Researcher: A lone tyrosine sits on a helix beside the strand that forms much of this site. The target is the allosteric domain of the aspartate carbamoyltransferase regulatory chain, and the design is a 65-residue minibinder.

Target: MLTVDEILNGVVIDHITAGTGLGLYHMMELEKLHDASVALLQNVRSQKSGKKDIIKIEGDVSKLNFDILGYLDPKITITVIENGHIVNKIRPKQPQRLVNVIKCTNPRCVTSIEEGCDHIFTLTPSGRYRCVYCEQEFRVKP

Starting binder: GKHAKVTLRDDNGETAATLFIFGPHLPFESDIENLRKAIEEVKDPKIKAENEKSLKEFEEWVKAQ

The two are predicted to dock like this:
Amino acid sequence: MLTVDEILNGVVIDHITAGTGLGLYHMMELEKLHDASVALLQNVRSQKSGKKDIIKIEGDVSKLNFDILGYLDPKITITVIENGHIVNKIRPKQPQRLVNVIKCTNPRCVTSIEEGCDHIFTLTPSGRYRCVYCEQEFRVKP
Amino acid sequence: GKHAKVTLRDDNGETAATLFIFGPHLPFESDIENLRKAIEEVKDPKIKAENEKSLKEFEEWVKAQ
Repeated sequence: MLTVDEILNGVVIDHITAGTGLGLYHMMELEKLHDASVALLQNVRSQKSGKKDIIKIEGDVSKLNFDILGYLDPKITITVIENGHIVNKIRPKQPQRLVNVIKCTNPRCVTSIEEGCDHIFTLTPSGRYRCVYCEQEFRVKP
Repeated sequence: GKHAKVTLRDDNGETAATLFIFGPHLPFESDIENLRKAIEEVKDPKIKAENEKSLKEFEEWVKAQ
């Protein structure tokens, strides 16, 4: 058999902003999944939408953290497949807190002055992230 | 790790679709079918022939694994 027909156990990460899928591969550290197969399809065209990227993972995904996807690309959906059947579809939510995912760039912030500080942000109602120390707000950027 | 890549071009000569396979596994049939559909959408016969060659070479690489 030159191909497999479908994922038996794993996930499909769908509706990735086109051109960003390889970056997600690295940010999720998917290269560390030694016992899994990962396929990245870039610039997939649909009949009624623009282009997207897709990541398919066959294997054990129990150690993956999908929460960062809600921060990076809120349109992403995750289809969970067990024994060849869809068992769940998830749209990751923006996390309420980010810890060491982004860094505060305010030079007057304690995190810029002192070594060893965690960079902690909370989600605001406007969808920006606010540093817990200096309260500057930042846009979501990968 | 072992990986393979195939890139297809659109009528402007830009990237129409790319498939990466990471790890020791075969590509999914649905991903190959998406690449075939991307080839069928290309109107320039020279680019279409180049894409068909690229996909054929990728499929031959898969067979050799």

Modeller: That tyrosine is target Y25, and binder F22 rests against it. All structures here are predicted, and each effect comes from comparing modelled interfaces, not from measurement. Changes are in the binder, and the residues they touch are the target's. Each step is compared with the parent, the best design so far.

Researcher: Loop residue F28 packs against target V4, E6, I7, A39 and K56. Is F28E a gain-of-affinity change?

Modeller: No, predicted affinity drops sharply, and the binder has no reliable placement. A carboxylate probably sits badly among nonpolar groups and near acidic E6 and E58.

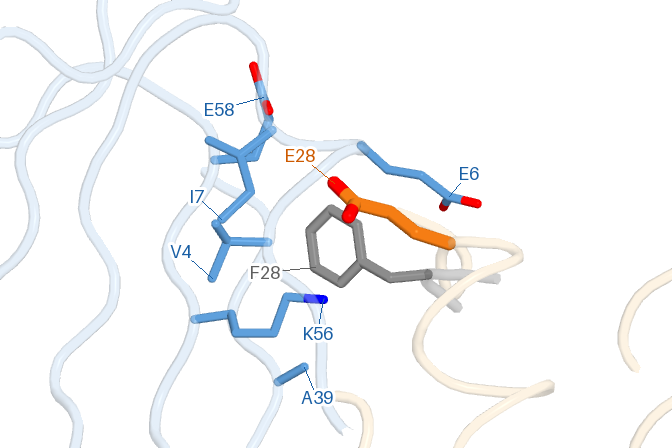
F28E beside target V4, E6, I7 and K56, with the old side chain gray, the new one orange and target residues blue. In every panel, a dashed line is a polar contact in that particular model; a bond that most other predictions lack is treated as absent in the text.

Researcher: T18, on the binder's second strand, pairs its backbone with target Q42. How would you classify T18S/F28V?

Modeller: Affinity-enhancing in the prediction, so it becomes the parent. S18 adds a hydrogen bond to Q42, while V28 makes no lasting contact. Binder L26 shifts from target L2 and T3 to V38, A39 and E58. The smaller residue may let the loop resettle, though neither change can take the credit alone.

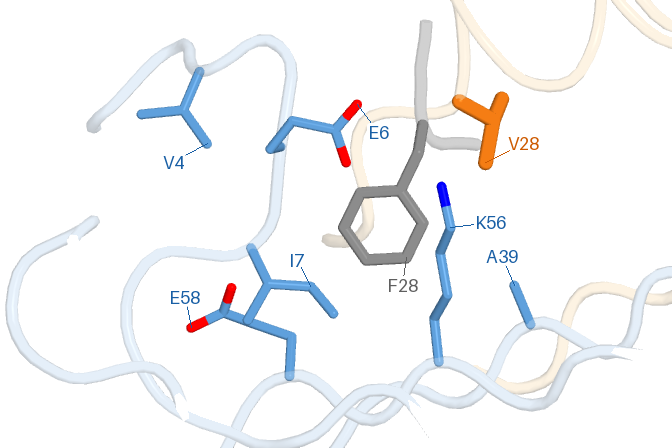
F28V near target V4, E6, I7 and K56.

Researcher: On that strand, A17 only grazes target Q42 and N43. Say whether A17K raises binding.

Modeller: It doesn't; predicted binding falls steeply, with no dependable pose. Lysine may bring positive charge too close to target R45.

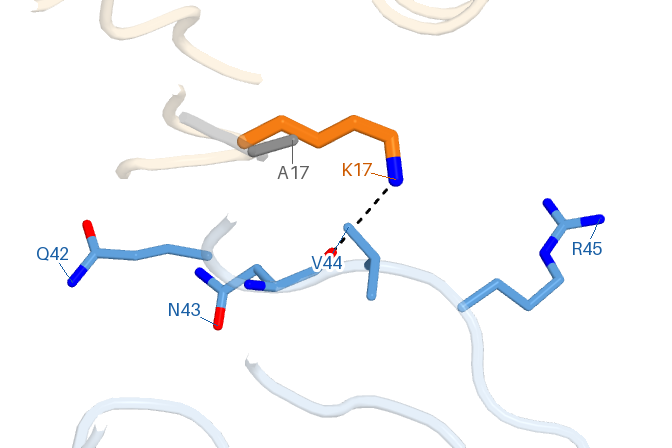
A17K beside target Q42, N43, V44 and R45.

Researcher: D31, in the first helix, lies against target K56 and forms a salt bridge with it. Does D31W strengthen binding?

Modeller: No, predicted binding stays about the same. W31 spreads over L2, A39, L40, L41, I54 and K56, and burying that much surface plausibly offsets the lost charge pair. The parent keeps D31.

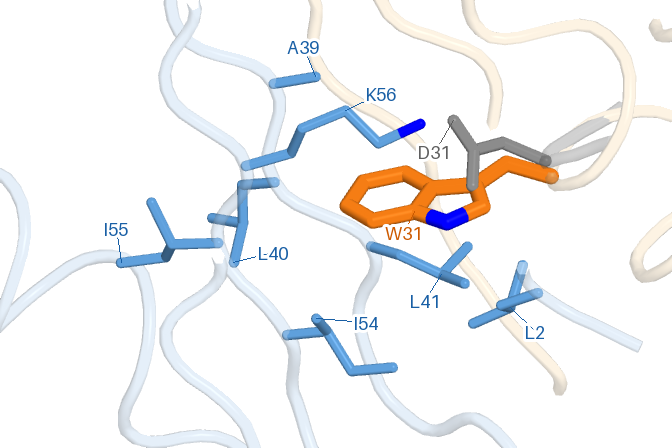
D31W among target L2, A39, L41, I54 and K56.

Researcher: The backbone of loop residue H25 hydrogen-bonds to target S37. What would you expect from H25D?

Modeller: Probably nothing; the prediction is level, and H25 stays. D25 makes the same bond, presumably because a backbone contact needs no particular side chain.

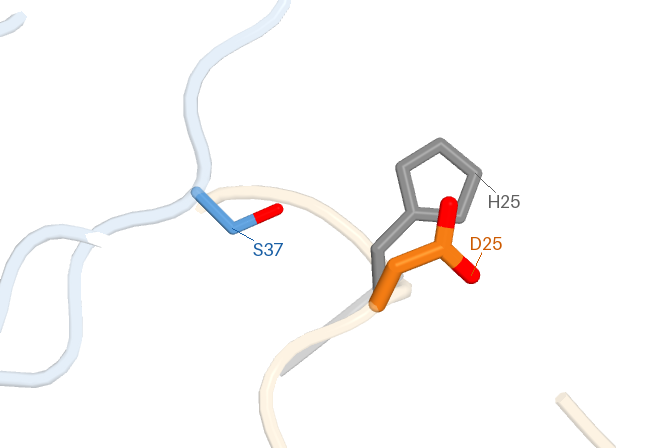
H25D next to target S37.

Researcher: Strand residue A16 brushes target N43 and K51. Is A16V a gain in affinity?

Modeller: No, it reduces predicted affinity. V16 still skims N43, but binder S18 loses its extra bond to Q42 and binder I21 leaves A39. Both losses also occur in the neutral steps, so the contacts don't explain the drop.

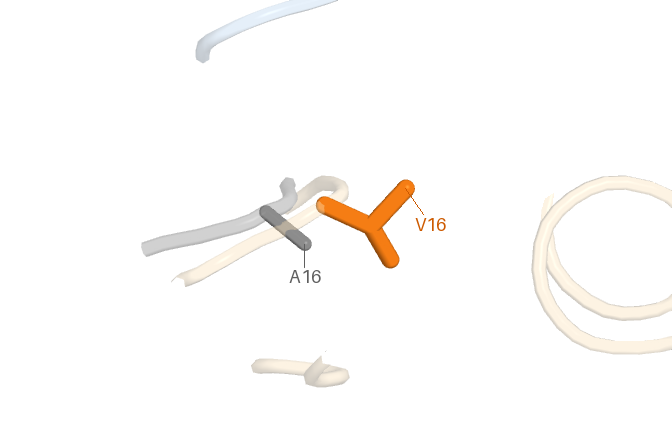
A16V, with no target residue close enough to be drawn.

Researcher: S18 bonds to target Q42, and its neighbour L19 rests on L41. Is S18N/L19I enhancing, reducing or neutral?

Modeller: Strongly affinity-reducing in the model, which finds no convincing arrangement. Asparagine tends to disfavor strands, and isoleucine's branch might fit poorly against L41. Either could disturb the pairing.

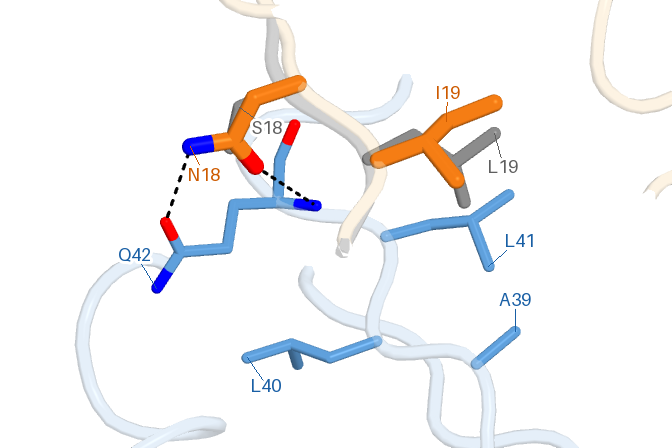
S18N/L19I opposite target A39, L40, L41 and Q42.

Researcher: Along with S18 at target Q42, take P27, which leans on E6 from the loop. Say whether S18Y/P27Y raises binding.

Modeller: It doesn't; predicted binding is far lower and the pose is uncertain. A ring at 18 might crowd the paired strands, or removing proline might loosen the loop.

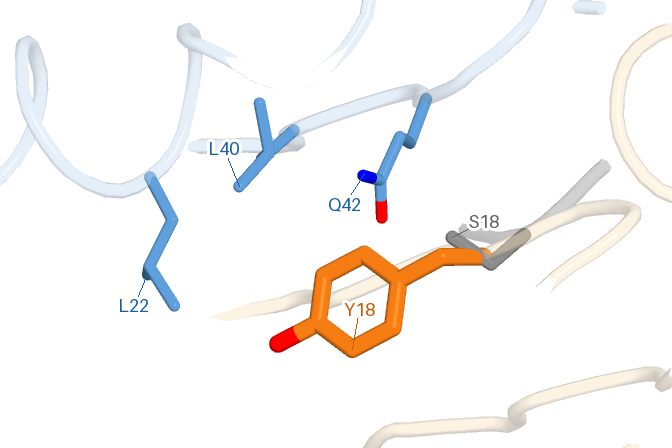
S18Y near target L22, L40 and Q42.

Researcher: A17 lightly touches target Q42 and N43, and loop residue P24 hardly reaches S37. Does A17K/P24L strengthen binding?

Modeller: No, predicted binding gets much weaker, again without a trustworthy pose. A17K does that alone, so all this shows about P24L is that it offers no rescue.

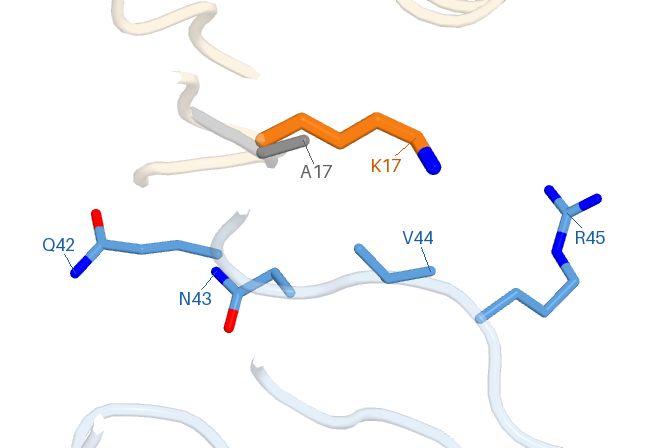
A17K alongside target Q42, N43, V44 and R45.

Researcher: Back to D31 and its salt bridge with target K56. What should D31N do?

Modeller: Probably weaken binding greatly, going by the prediction. N31 touches L41 but gives up K56. Asparagine is nearly the same shape as aspartate, which points to the charge as what matters, and it lacks tryptophan's broad surface to compensate.

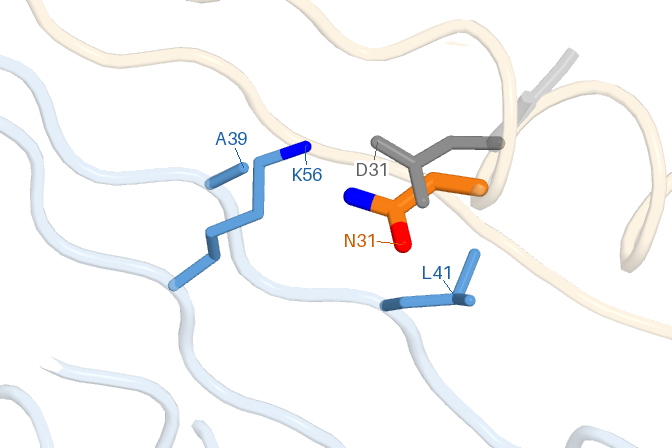
D31N near target A39, L41 and K56.

Researcher: With A17 at the fringe of target Q42 and N43, and D31 paired with K56, is A17F/D31F a gain in affinity?

Modeller: No, predicted affinity declines. F17 reaches L2, L41 and V44, but F31 meets T3 instead of K56, and binder L26 slips off V38. The added packing apparently fails to repay those losses.

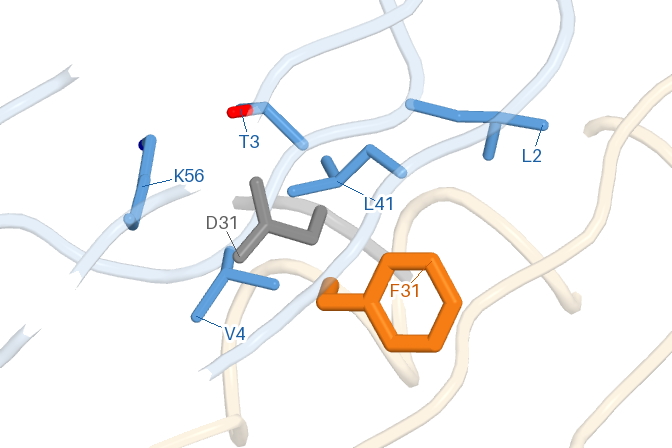
D31F with target L2, T3, V4, L41 and K56.

Researcher: A17 makes only that glancing contact, and N34 in the first helix has no consistent partner. How would you classify A17M/N34H?

Modeller: Affinity-enhancing as modelled, and it is the new parent. M17 skims target L41, Q42, N43 and V44, and H34 just reaches V44. Binder E41 gains a salt bridge to R45, while binder S30 loses a hydrogen bond to E6. Light coverage of that nonpolar patch may help, but the two changes can't be separated.

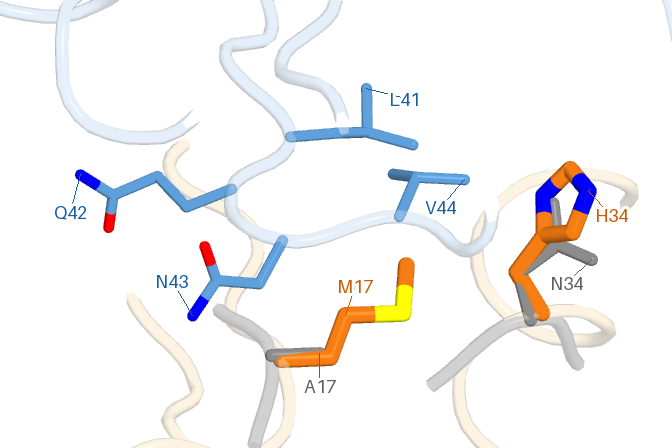
A17M/N34H beside target L41, Q42, N43 and V44.

Researcher: In this parent, S18 pairs with and packs against target Q42, and the P24 backbone bonds to S37. Say whether S18V/P24K raises binding.

Modeller: It doesn't; predicted binding is flat, so neither is kept. V18 preserves both Q42 contacts, while K24 only brushes S37. Valine suits strands, and the serine hydroxyl seems dispensable here.

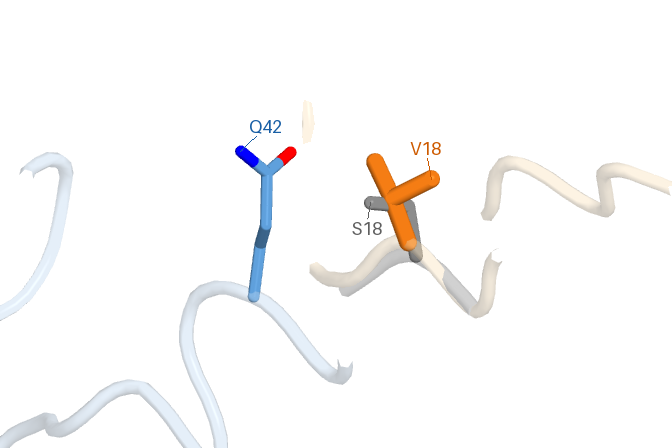
S18V against target Q42.

Researcher: H25 has its backbone bond to target S37, and D31 now touches L41 as well as bridging to K56. Does H25L/D31Y strengthen binding?

Modeller: No, modelled binding gets weaker. L25 loses the bond, and Y31 lies on A39, L41 and K56 with no salt bridge. Binder L26 also leaves V38, and P27 leaves E6. Tyrosine may cover too little to replace the charge, though L25 could share the blame.

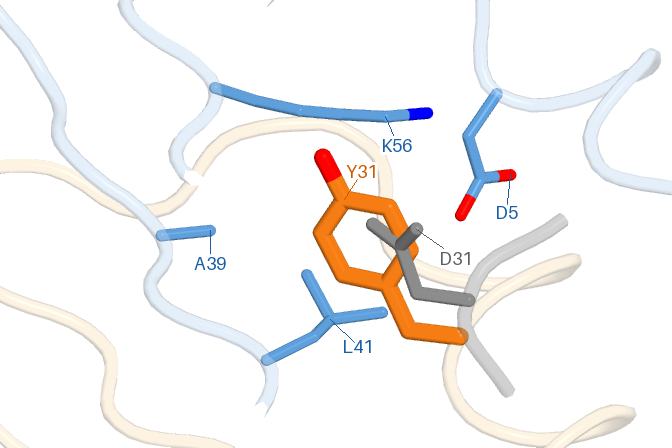
D31Y near target D5, A39, L41 and K56.

Researcher: Strand residue I21 scarcely meets target V38, and binder E41, in the first helix, bridges to R45. What do you expect from I21M/E41F?

Modeller: Probably nothing; the prediction barely moves, and the parent stands. M21 is just as peripheral, and F41 lies against R45. A ring on arginine may be a fair trade for that salt bridge.

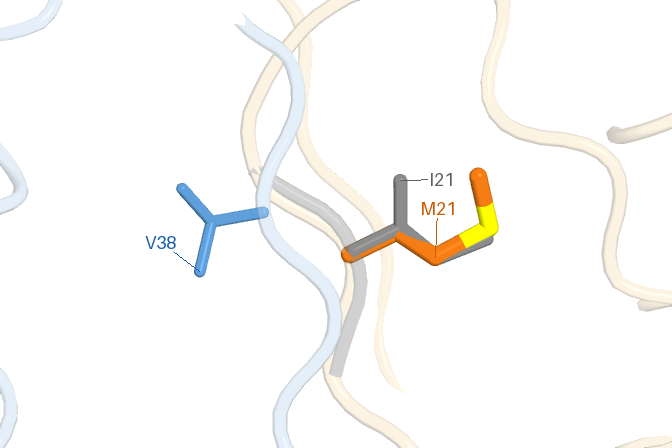
I21M next to target V38.

Researcher: M17 skims the target from L41 to V44, and H34 grazes V44. Is M17H/H34I a gain in affinity?

Modeller: No, predicted affinity collapses, and no pose is well supported. A rigid, polar ring may fit where methionine lies less easily, or isoleucine may unsettle the helix. The parent's light contacts don't explain so large a fall.

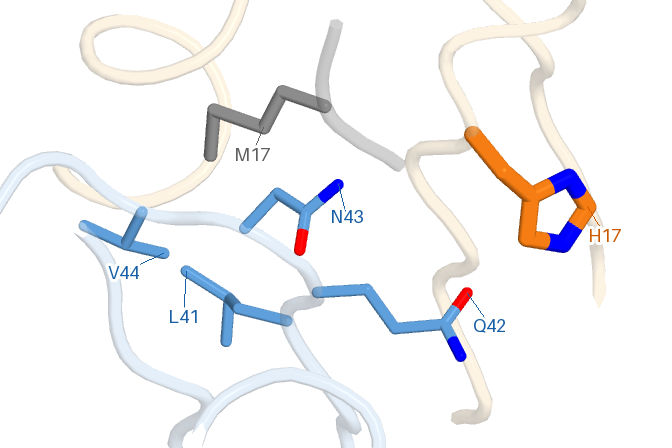
M17H laid onto the earlier design's pose, with target L41, Q42, N43 and V44.

Researcher: Loop residue L26 covers target S37, V38, A39 and E58, and binder E41 pairs with R45. How does L26P/E41K classify?

Modeller: Affinity-reducing in the prediction. P26 holds no steady contact, binder P27 comes off E6, and K41 sits against the like-charged R45. Both the vacated patch and charge repulsion are plausible costs.

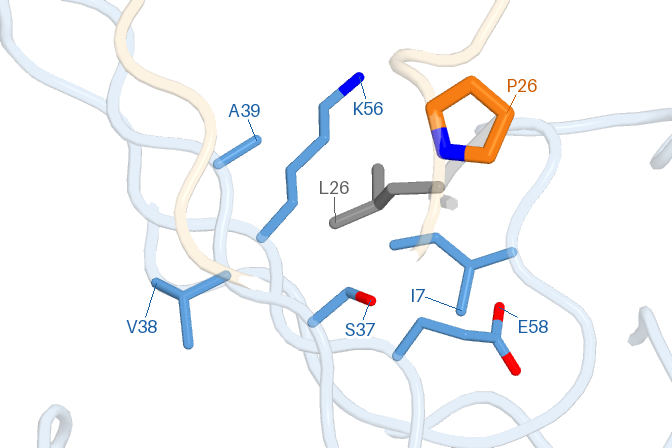
L26P near target S37, V38, A39, K56 and E58.

Researcher: L19 packs against target L41, and I21 lies at the edge of V38. Say whether L19F/I21R raises binding.

Modeller: It doesn't; predicted binding is far weaker. F19 covers A39 and L41, and R21 brushes S37, V38 and A39, but binder L26 loses those same residues. The bulkier strand side chains seem to displace the loop.

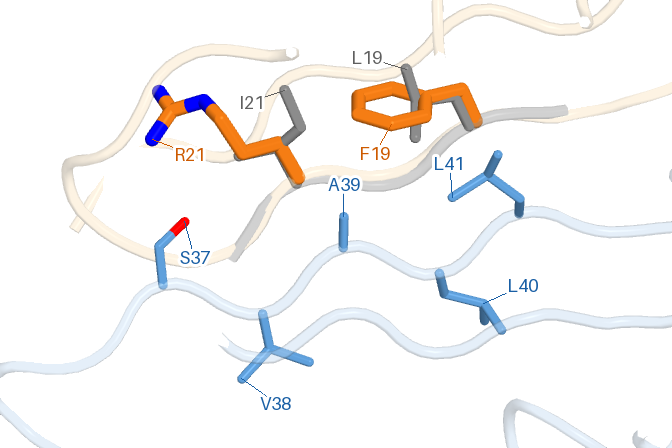
L19F/I21R along target S37, V38, A39, L40 and L41.

Researcher: Take L26 again, on target S37, V38, A39 and E58. Does L26M strengthen binding?

Modeller: Yes, it strengthens predicted binding and is carried forward. M26 keeps those contacts and extends to K56. Binder P27 gains E58, and the S30 backbone bonds to E6. The longer, unbranched chain probably fits the patch better and helps seat the loop.

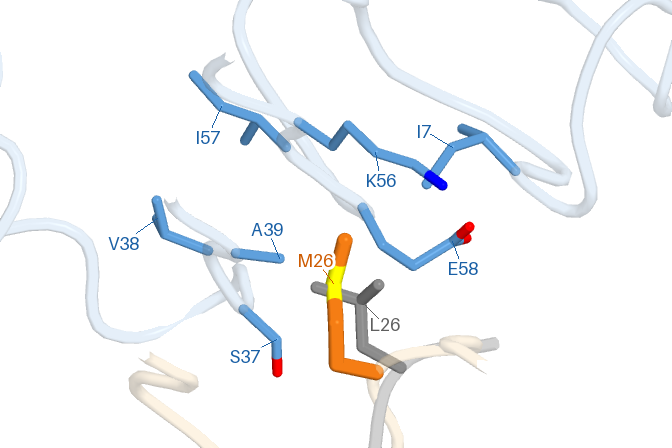
L26M among target S37, V38, A39, K56 and E58.

Researcher: Which design is best overall?

Modeller: That one, carrying A17M/T18S/L26M/F28V/N34H. It is predicted to bind far better than the start, with a confidently modelled interface.

Final binder: GKHAKVTLRDDNGETAMSLFIFGPHMPVESDIEHLRKAIEEVKDPKIKAENEKSLKEFEEWVKAQ

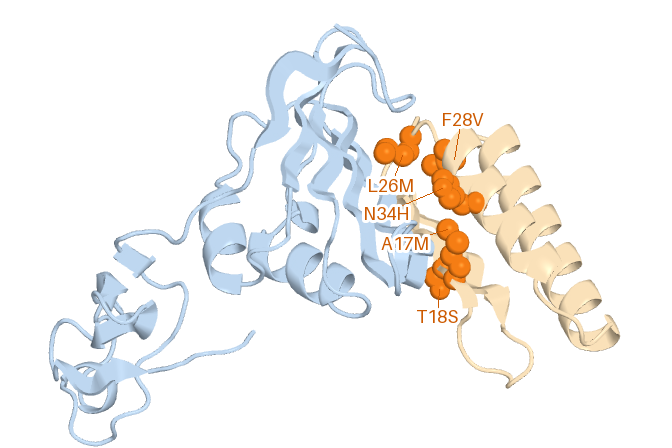
The final complex, with the target pale blue, the binder pale orange and side chains that differ from the start as orange spheres.

Researcher: What does this target want from a binder?

Modeller: The predictions favor a strand paired along the target's own, with binder S18, F20 and F22 making backbone bonds to Q42, L40 and V38. Nonpolar side chains cover that pairing: L19 on L41, F20 on L40 and F22 on Y25 and V38, although the phenylalanines are never varied. Serine or valine serves at 18.

They also favor methionine at 26, spanning A39, K56 and E58, while the backbone of binder residues 28 to 30 bonds to E6. Position 31 needs a negative charge for K56, with tryptophan the only substitute tried that breaks even. Methionine at 17 and histidine at 34 help as a pair.

The changes to avoid, by these predictions, are glutamate at 28, lysine at 17, valine at 16 and asparagine at 31. Combinations that add bulk at 19 and 21 or put proline at 26 also fare poorly, and new contacts count for little when the loop loses its hold.